Researcher: The starting design is a 67-residue minibinder against a bacterial methyl-accepting chemotaxis protein of the hemerythrin family.

The target sequence: MEKLDKIEWDEKLSVDIPEIDELQKKMFALLNVLIDLKLKNKDAKECSNMVAEINEYSRYFFSKEEEYLRKAGYPEIDTHAKEHRKFIKNTISLRRQVTEDKDNLNYEVIRQMRNWLVDHIITSDLMYVPFLRTTAYLKDLKK

The starting binder: MSKREKLRKKLKEELSPEIYEIFIKANPGVAAEHYEDIKVNAAIDEGNLDFFIKAMKKFLKEQIAKQ

Folding the sequences together gives this model.
Amino acid sequence: MEKLDKIEWDEKLSVDIPEIDELQKKMFALLNVLIDLKLKNKDAKECSNMVAEINEYSRYFFSKEEEYLRKAGYPEIDTHAKEHRKFIKNTISLRRQVTEDKDNLNYEVIRQMRNWLVDHIITSDLMYVPFLRTTAYLKDLKK
Amino acid sequence: MSKREKLRKKLKEELSPEIYEIFIKANPGVAAEHYEDIKVNAAIDEGNLDFFIKAMKKFLKEQIAKQ
């Protein structure tokens, strides 16, 4: 059995929007709770409830992020939101699987969730940063 | 040629001088040899460079039109 280390947020993941950075940090905190539940061999109800909480929080987080992108006019918002919907679909499926059998929640599945989240931030979220910086710059020029 | 130099060169080729200057001033780490924009450099690679330039060009034209 291969353990999974605690997931730590790190400044390289920052998108320079304090509200979004805090939402990312909370996502990592929720994943760490899931790791802890697995370490302590908690039952299917506790594990599936935690997956459901991750699902609800991700919907909130993604909605706030997409709001920023739409307000800025980010040209690839639809592609970005499609990645968010894929994650949400996968968490719904995982909740159902864990409800049926707690052993469907394993360290490899949790590792895949973490890797997806980190990879999404590094590739898709960081891609929008220069667009948002440009919007802010243009607003400052109007002064 | 570094990734940053390649990106800057391609941007200069594809954008009008006015649009290029706006981008560089908004994203100074892309232009400056001694300043690092690790986030932009990490997100943009050879495989998505043309896509990024096309999207940014369209975006800047739209944003300037709103001025």

How does it sit?

Modeller: Every structure and outcome here is predicted, and none is measured. The binder's helix 4 lays F52, A55, M56 and F59 over a patch around target P130 and F131. Its helix 2 meets target T134, Y137 and L138, and its helix 3 covers target L126. Binder D37 and K39 form salt bridges with target R133 and D16, respectively.

Researcher: Consider F23E in the binder. Does it raise, lower or preserve binding?

Modeller: It lowers predicted binding sharply. F23, in helix 2, has no lasting contact with the target, yet with glutamate no reliable complex emerges. The ring may support the binder's own core, where a charge would be costly.

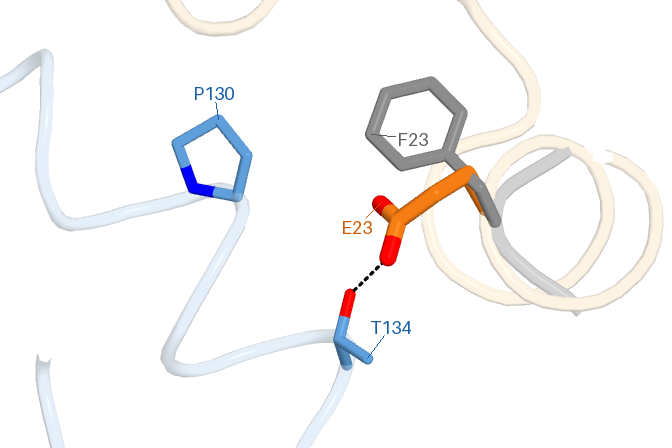
F23E near target P130 and T134, with the old side chain gray, the new one orange and target residues blue. These views use one predicted model apiece and draw its polar contacts as dashes; some don't hold up in repeat predictions, and the text doesn't count them.

Researcher: Is the F23Y, K39Y design an improvement over the running best?

Modeller: No, it's predicted to be on par, so neither mutation is kept. Y23 stays aromatic and still has no regular target partner. In helix 3, Y39 gives up the salt bridge to target D16 and lies against target L126 and M127. Nonpolar contact may compensate, though neighboring contacts rearrange too.

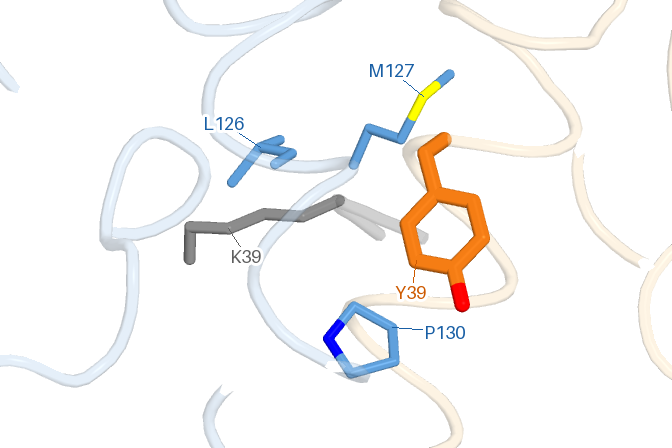
K39Y with target L126, M127 and P130, the old binder laid onto the new pose.

Researcher: Do F51V and F59M together strengthen binding?

Modeller: No, predicted binding gets weaker. Both sit in helix 4. V51 still touches target E76, while M59 keeps target P75 and F131 but loses G73 and T134. Flexible methionine may fill that site less well than a ring, but either mutation could be responsible.

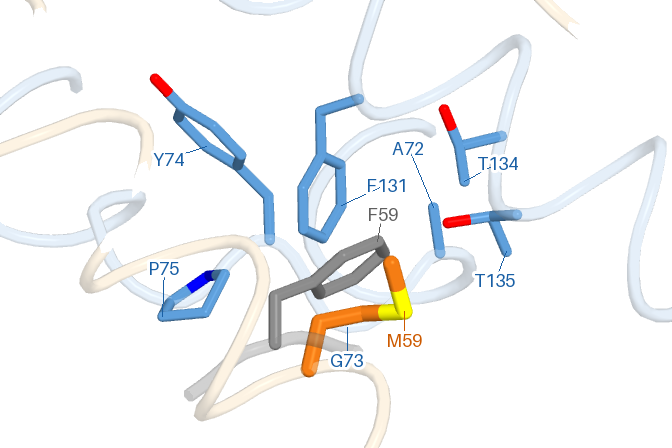
F59M among target G73, P75, F131 and T134.

Researcher: If F59H and E62K went in, would the complex be more or less stable?

Modeller: More stable, by prediction, and both carry forward in the new running best. H59 keeps a ring against target P75 and F131 while adding hydrogen bonds to target T134, T135 and the backbone of G73 and F131. Histidine's ring nitrogens suit such polar surroundings. Position 62, also in helix 4, engages the target neither before nor after, so H59 is the likelier cause, though this pair cannot establish that.

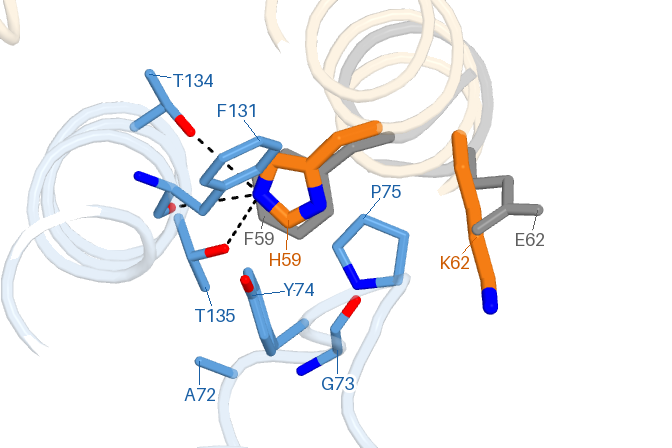
F59H and E62K with target G73, P75, F131, T134 and T135.

Researcher: Compare the K39Q, M56Q design with the running best. Which binds more tightly?

Modeller: The running best, by a wide predicted margin. Q39 keeps a hydrogen bond to the target's S14 backbone and gains one to R133, but loses the D16 salt bridge. In helix 4, M56 covers target P130 and F131, whereas Q56 reaches only F131. Losing a charge pair and putting an amide on a nonpolar patch could both hurt.

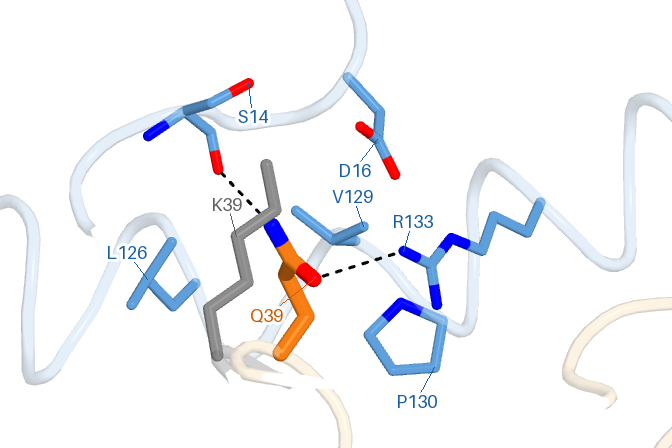
K39Q with target S14, D16, V129 and R133, the old binder laid onto the new pose.

Researcher: I need a binder at least as good as the running best. Does I64L clear that bar?

Modeller: Yes, it's predicted to match it, though without a gain I64 stays. Either side chain, near the end of helix 4, rests on target L138, which suggests that this contact tolerates a change in branching.

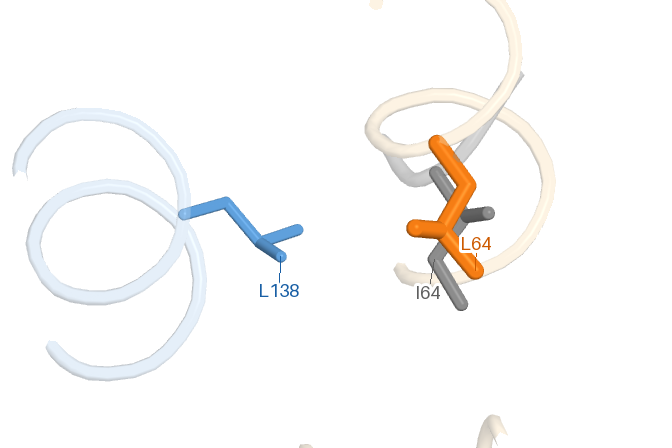
I64L beside target L138.

Researcher: Consider H59L. Does binding rise, fall or hold?

Modeller: It's predicted to fall steeply. Leucine touches target F131, T134, T135 and L138, but leaves G73 and P75, and its side chain cannot form hydrogen bonds. As a lone mutation, it shows that H59 matters in the model, probably because nonpolar bulk cannot replace those bonds.

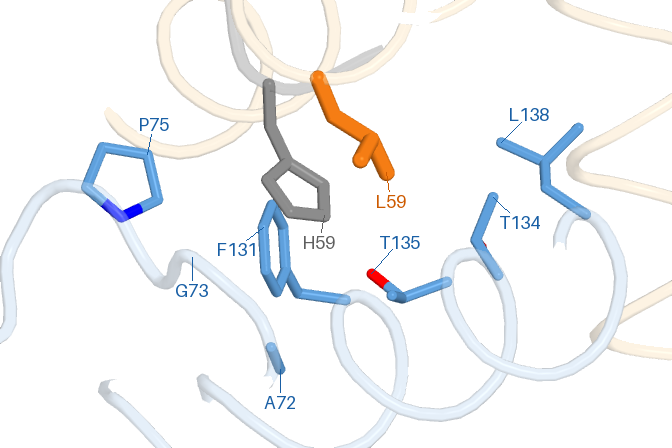
H59L among target G73, P75, F131, T134, T135 and L138.

Researcher: Does F51I with Q67Y improve on the running best?

Modeller: No, it's a predicted step backward. I51 loses the phenylalanine's contact with target E76. At the binder's tail, Y67 lies against target L138, K139 and K142 but lacks glutamine's hydrogen bond to the L138 backbone. Binder I44 and F52 also let go of target M127. The blame can't be assigned to one mutation.

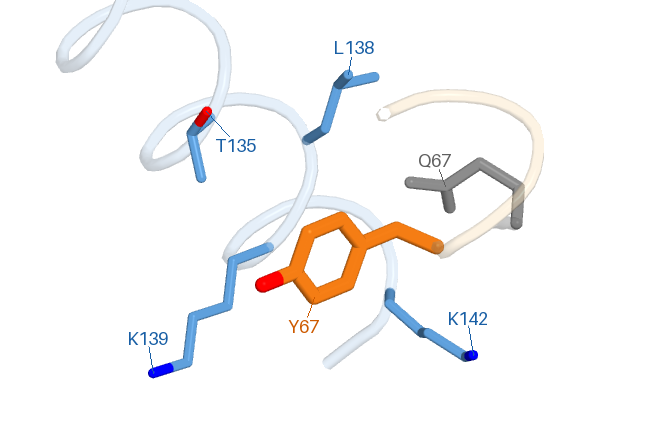
Q67Y with target L138, K139 and K142.

Researcher: Does V30M strengthen binding?

Modeller: No, modelled binding weakens. V30 sits in a loop and only grazes target R133, and methionine finds no lasting partner. Binder N27 loses its contact with target R133 and its hydrogen bond to the P130 backbone, so the longer side chain may disturb the loop.

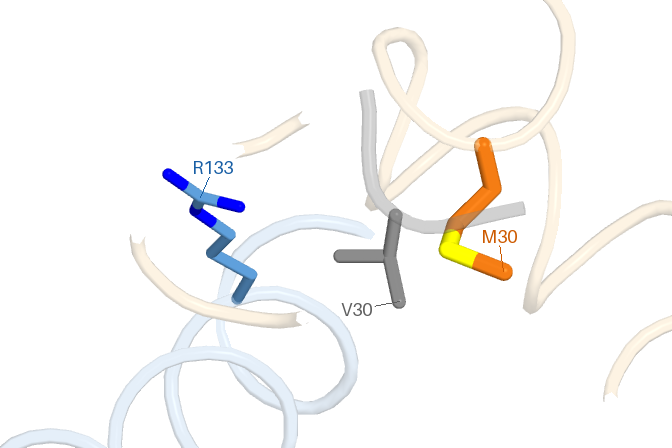
V30M near target R133.

Researcher: With H59P and Q63M, would the complex be more or less stable?

Modeller: Much less stable in the prediction. P59 still meets target P75 and F131, but histidine's hydrogen bonds vanish, and proline may distort helix 4. One turn along, M63 settles against target T135 and L138, which Q63 only brushes. Its separate effect is unknown.

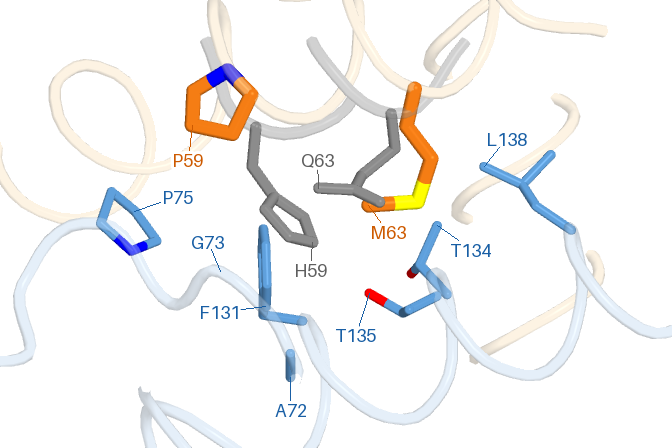
H59P and Q63M with target P75, F131, T135 and L138.

Researcher: Which binds more tightly, the F52Y design or the running best?

Modeller: The running best is predicted to, by far. F52, in helix 4, nestles against target M127, P130 and F131, and tyrosine loses P130. The only addition is a hydroxyl, so I infer that this snug, nonpolar site has no room or partner for it.

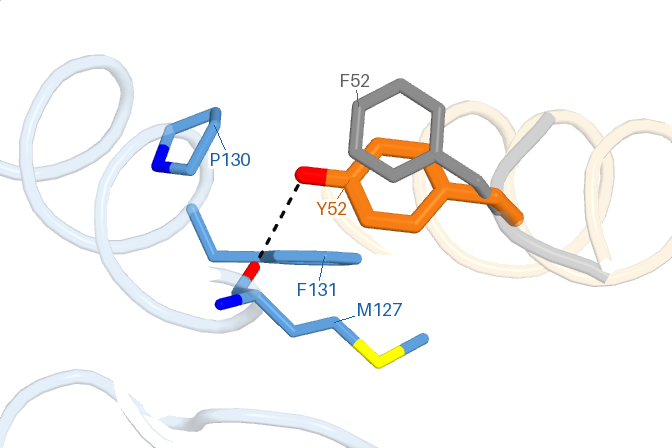
F52Y against target M127, P130 and F131.

Researcher: I need something no worse than the running best. Does L49M qualify?

Modeller: Yes, it's predicted to surpass it, so M49 joins H59 and K62 in the running best. Neither leucine nor methionine at this helix 4 position holds a contact with the target, so the contacts don't explain the gain.

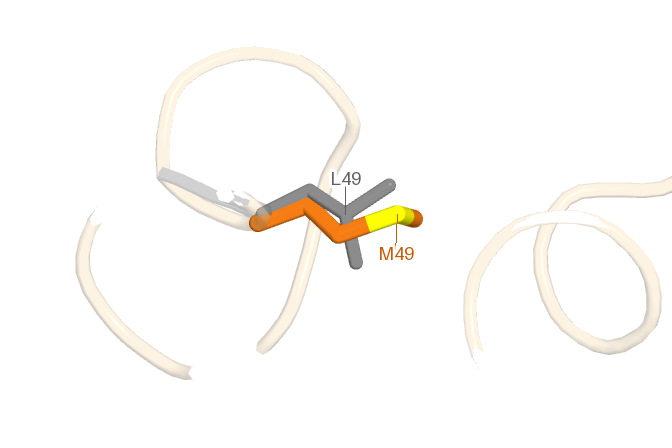
L49M, with no target residue close enough to draw.

Researcher: Consider I44M. Does it raise, lower or preserve binding?

Modeller: It lowers predicted binding greatly. I44 reaches from a loop to target M127, and methionine loses that contact. Binder N27 also loses its hydrogen bonds to target P130 and T134. The stiffer, branched isoleucine may help seat the whole binder.

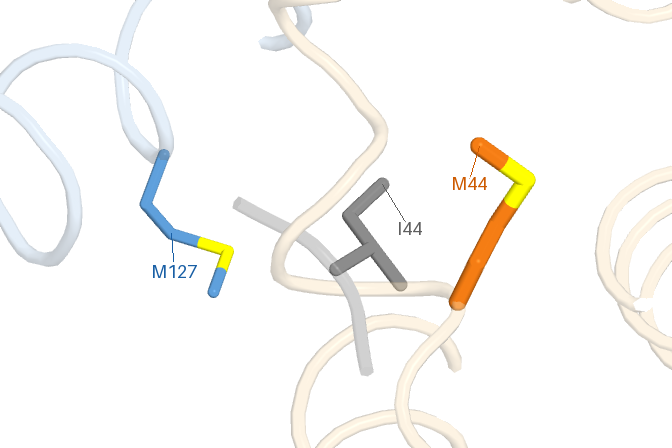
I44M near target M127.

Researcher: Is A26I with Q67W an improvement?

Modeller: No, it's a large predicted step backward, with no dependable binding arrangement. In the running best, A26 in helix 2 lies against target T134 and Y137, and Q67 hydrogen-bonds to the target's L138 backbone. Isoleucine may crowd a space suited to alanine, but the bulky tryptophan could also contribute.

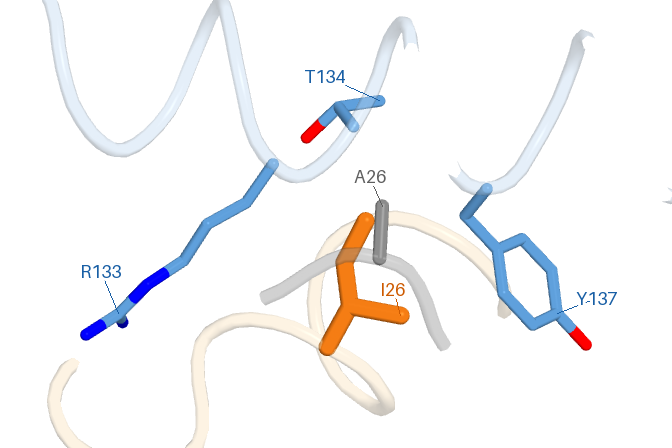
A26I with target R133, T134 and Y137.

Researcher: Does M56Y strengthen binding?

Modeller: No, predicted binding gets far weaker, and the binder can't be placed with confidence. Methionine can bend to fit over target P130 and F131, where a broad, rigid tyrosine probably cannot.

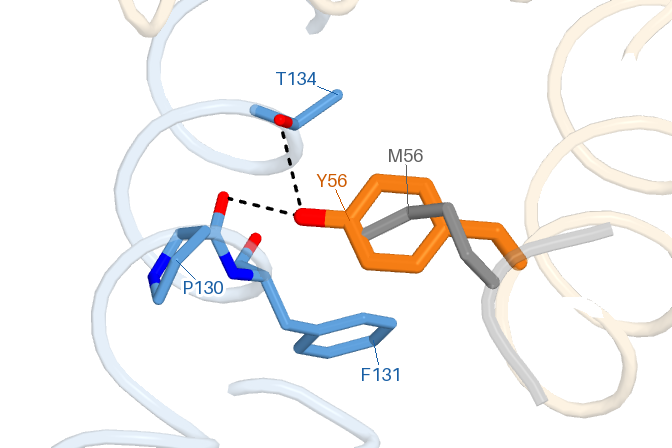
M56Y with target P130, F131 and T134.

Researcher: If M56Y and K58L went in together, would the complex be more or less stable?

Modeller: Far less stable than the running best, by prediction. K58, in helix 4, only skims target P75. With leucine there, the binder's placement is still uncertain, so it doesn't rescue the tyrosine.

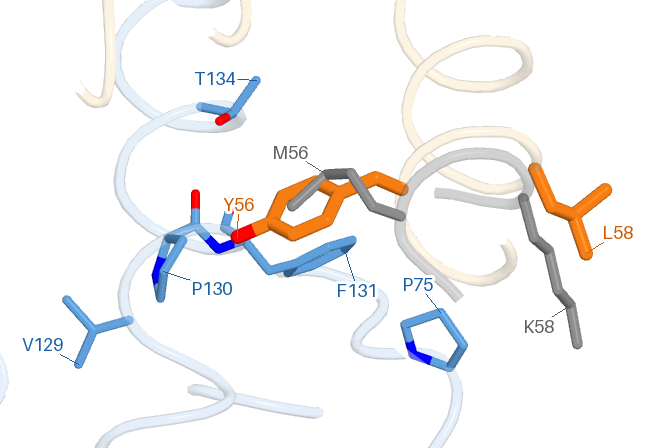
M56Y and K58L with target P75, P130 and F131.

Researcher: Compare D37N with the running best. Which binds more tightly?

Modeller: The running best, according to the prediction. D37, in a loop, forms a salt bridge with target R133, while asparagine keeps no stable contact. The two are nearly the same size, which points to the charge, although binder N27 also loses its hydrogen bonds to target P130 and T134.

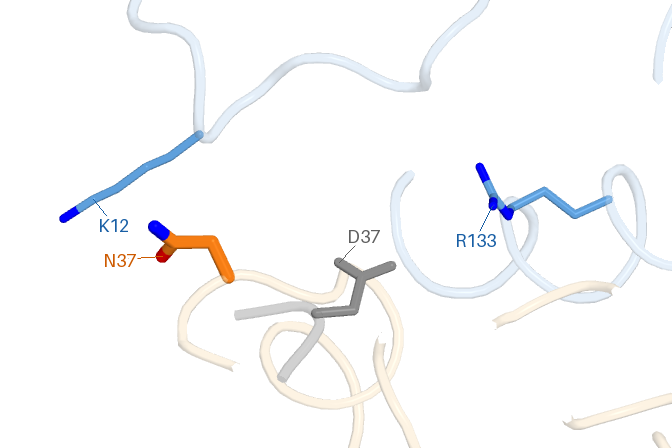
D37N with target K12 and R133.

Researcher: The bar is still the running best. Does H59F with L60H clear it?

Modeller: No, it's predicted to fall far short. F59 touches target T134 and T135 but loses P75, F131 and the hydrogen bonds. Next to it in helix 4, H60 loses leucine's contact with target T134. A histidine one position along apparently cannot stand in for H59, though the two effects aren't separated.

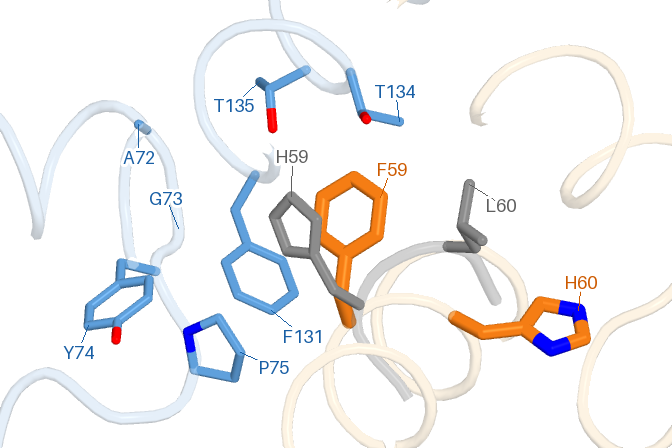
H59F and L60H with target G73, P75, F131, T134 and T135.

Researcher: Which design is best overall?

Modeller: The one carrying L49M, F59H and E62K. It's predicted to bind far better than the start, with a confidently modelled interface.

Its sequence: MSKREKLRKKLKEELSPEIYEIFIKANPGVAAEHYEDIKVNAAIDEGNMDFFIKAMKKHLKKQIAKQ

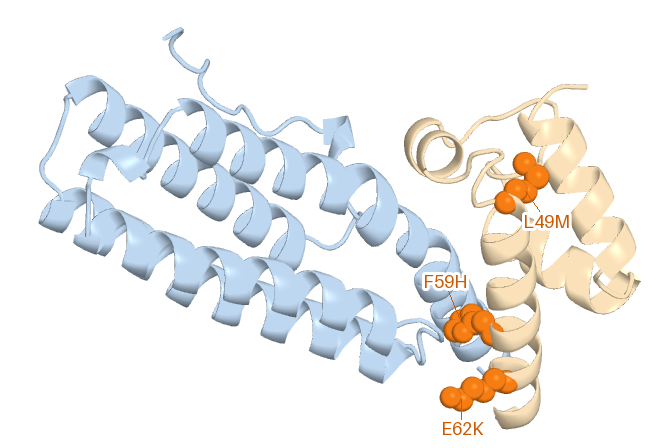
The whole final complex, with the target pale blue, the binder pale orange and the side chains from L49M, F59H and E62K as orange spheres.

Researcher: What does this target want from a binder?

Modeller: The predictions favor closely fitted nonpolar side chains over target M127, P130 and F131: isoleucine at binder position 44, phenylalanine at 52 and methionine at 56. Beside that patch they favor histidine at 59, which both packs and hydrogen-bonds, and a negative charge at 37 facing target R133. Methionine at 49 helps for reasons the contacts don't reveal, while K62 is never tested alone.

There is some latitude: binder position 64 accepts leucine, and tyrosines at 23 and 39 are tolerated together. Keeping A26, F51, L60 and Q67 looks prudent, though that evidence comes only from paired mutations. The predictions argue against glutamate at 23, methionine at 30 or 44, tyrosine at 52 or 56, and side chains at 59 that cannot hydrogen-bond.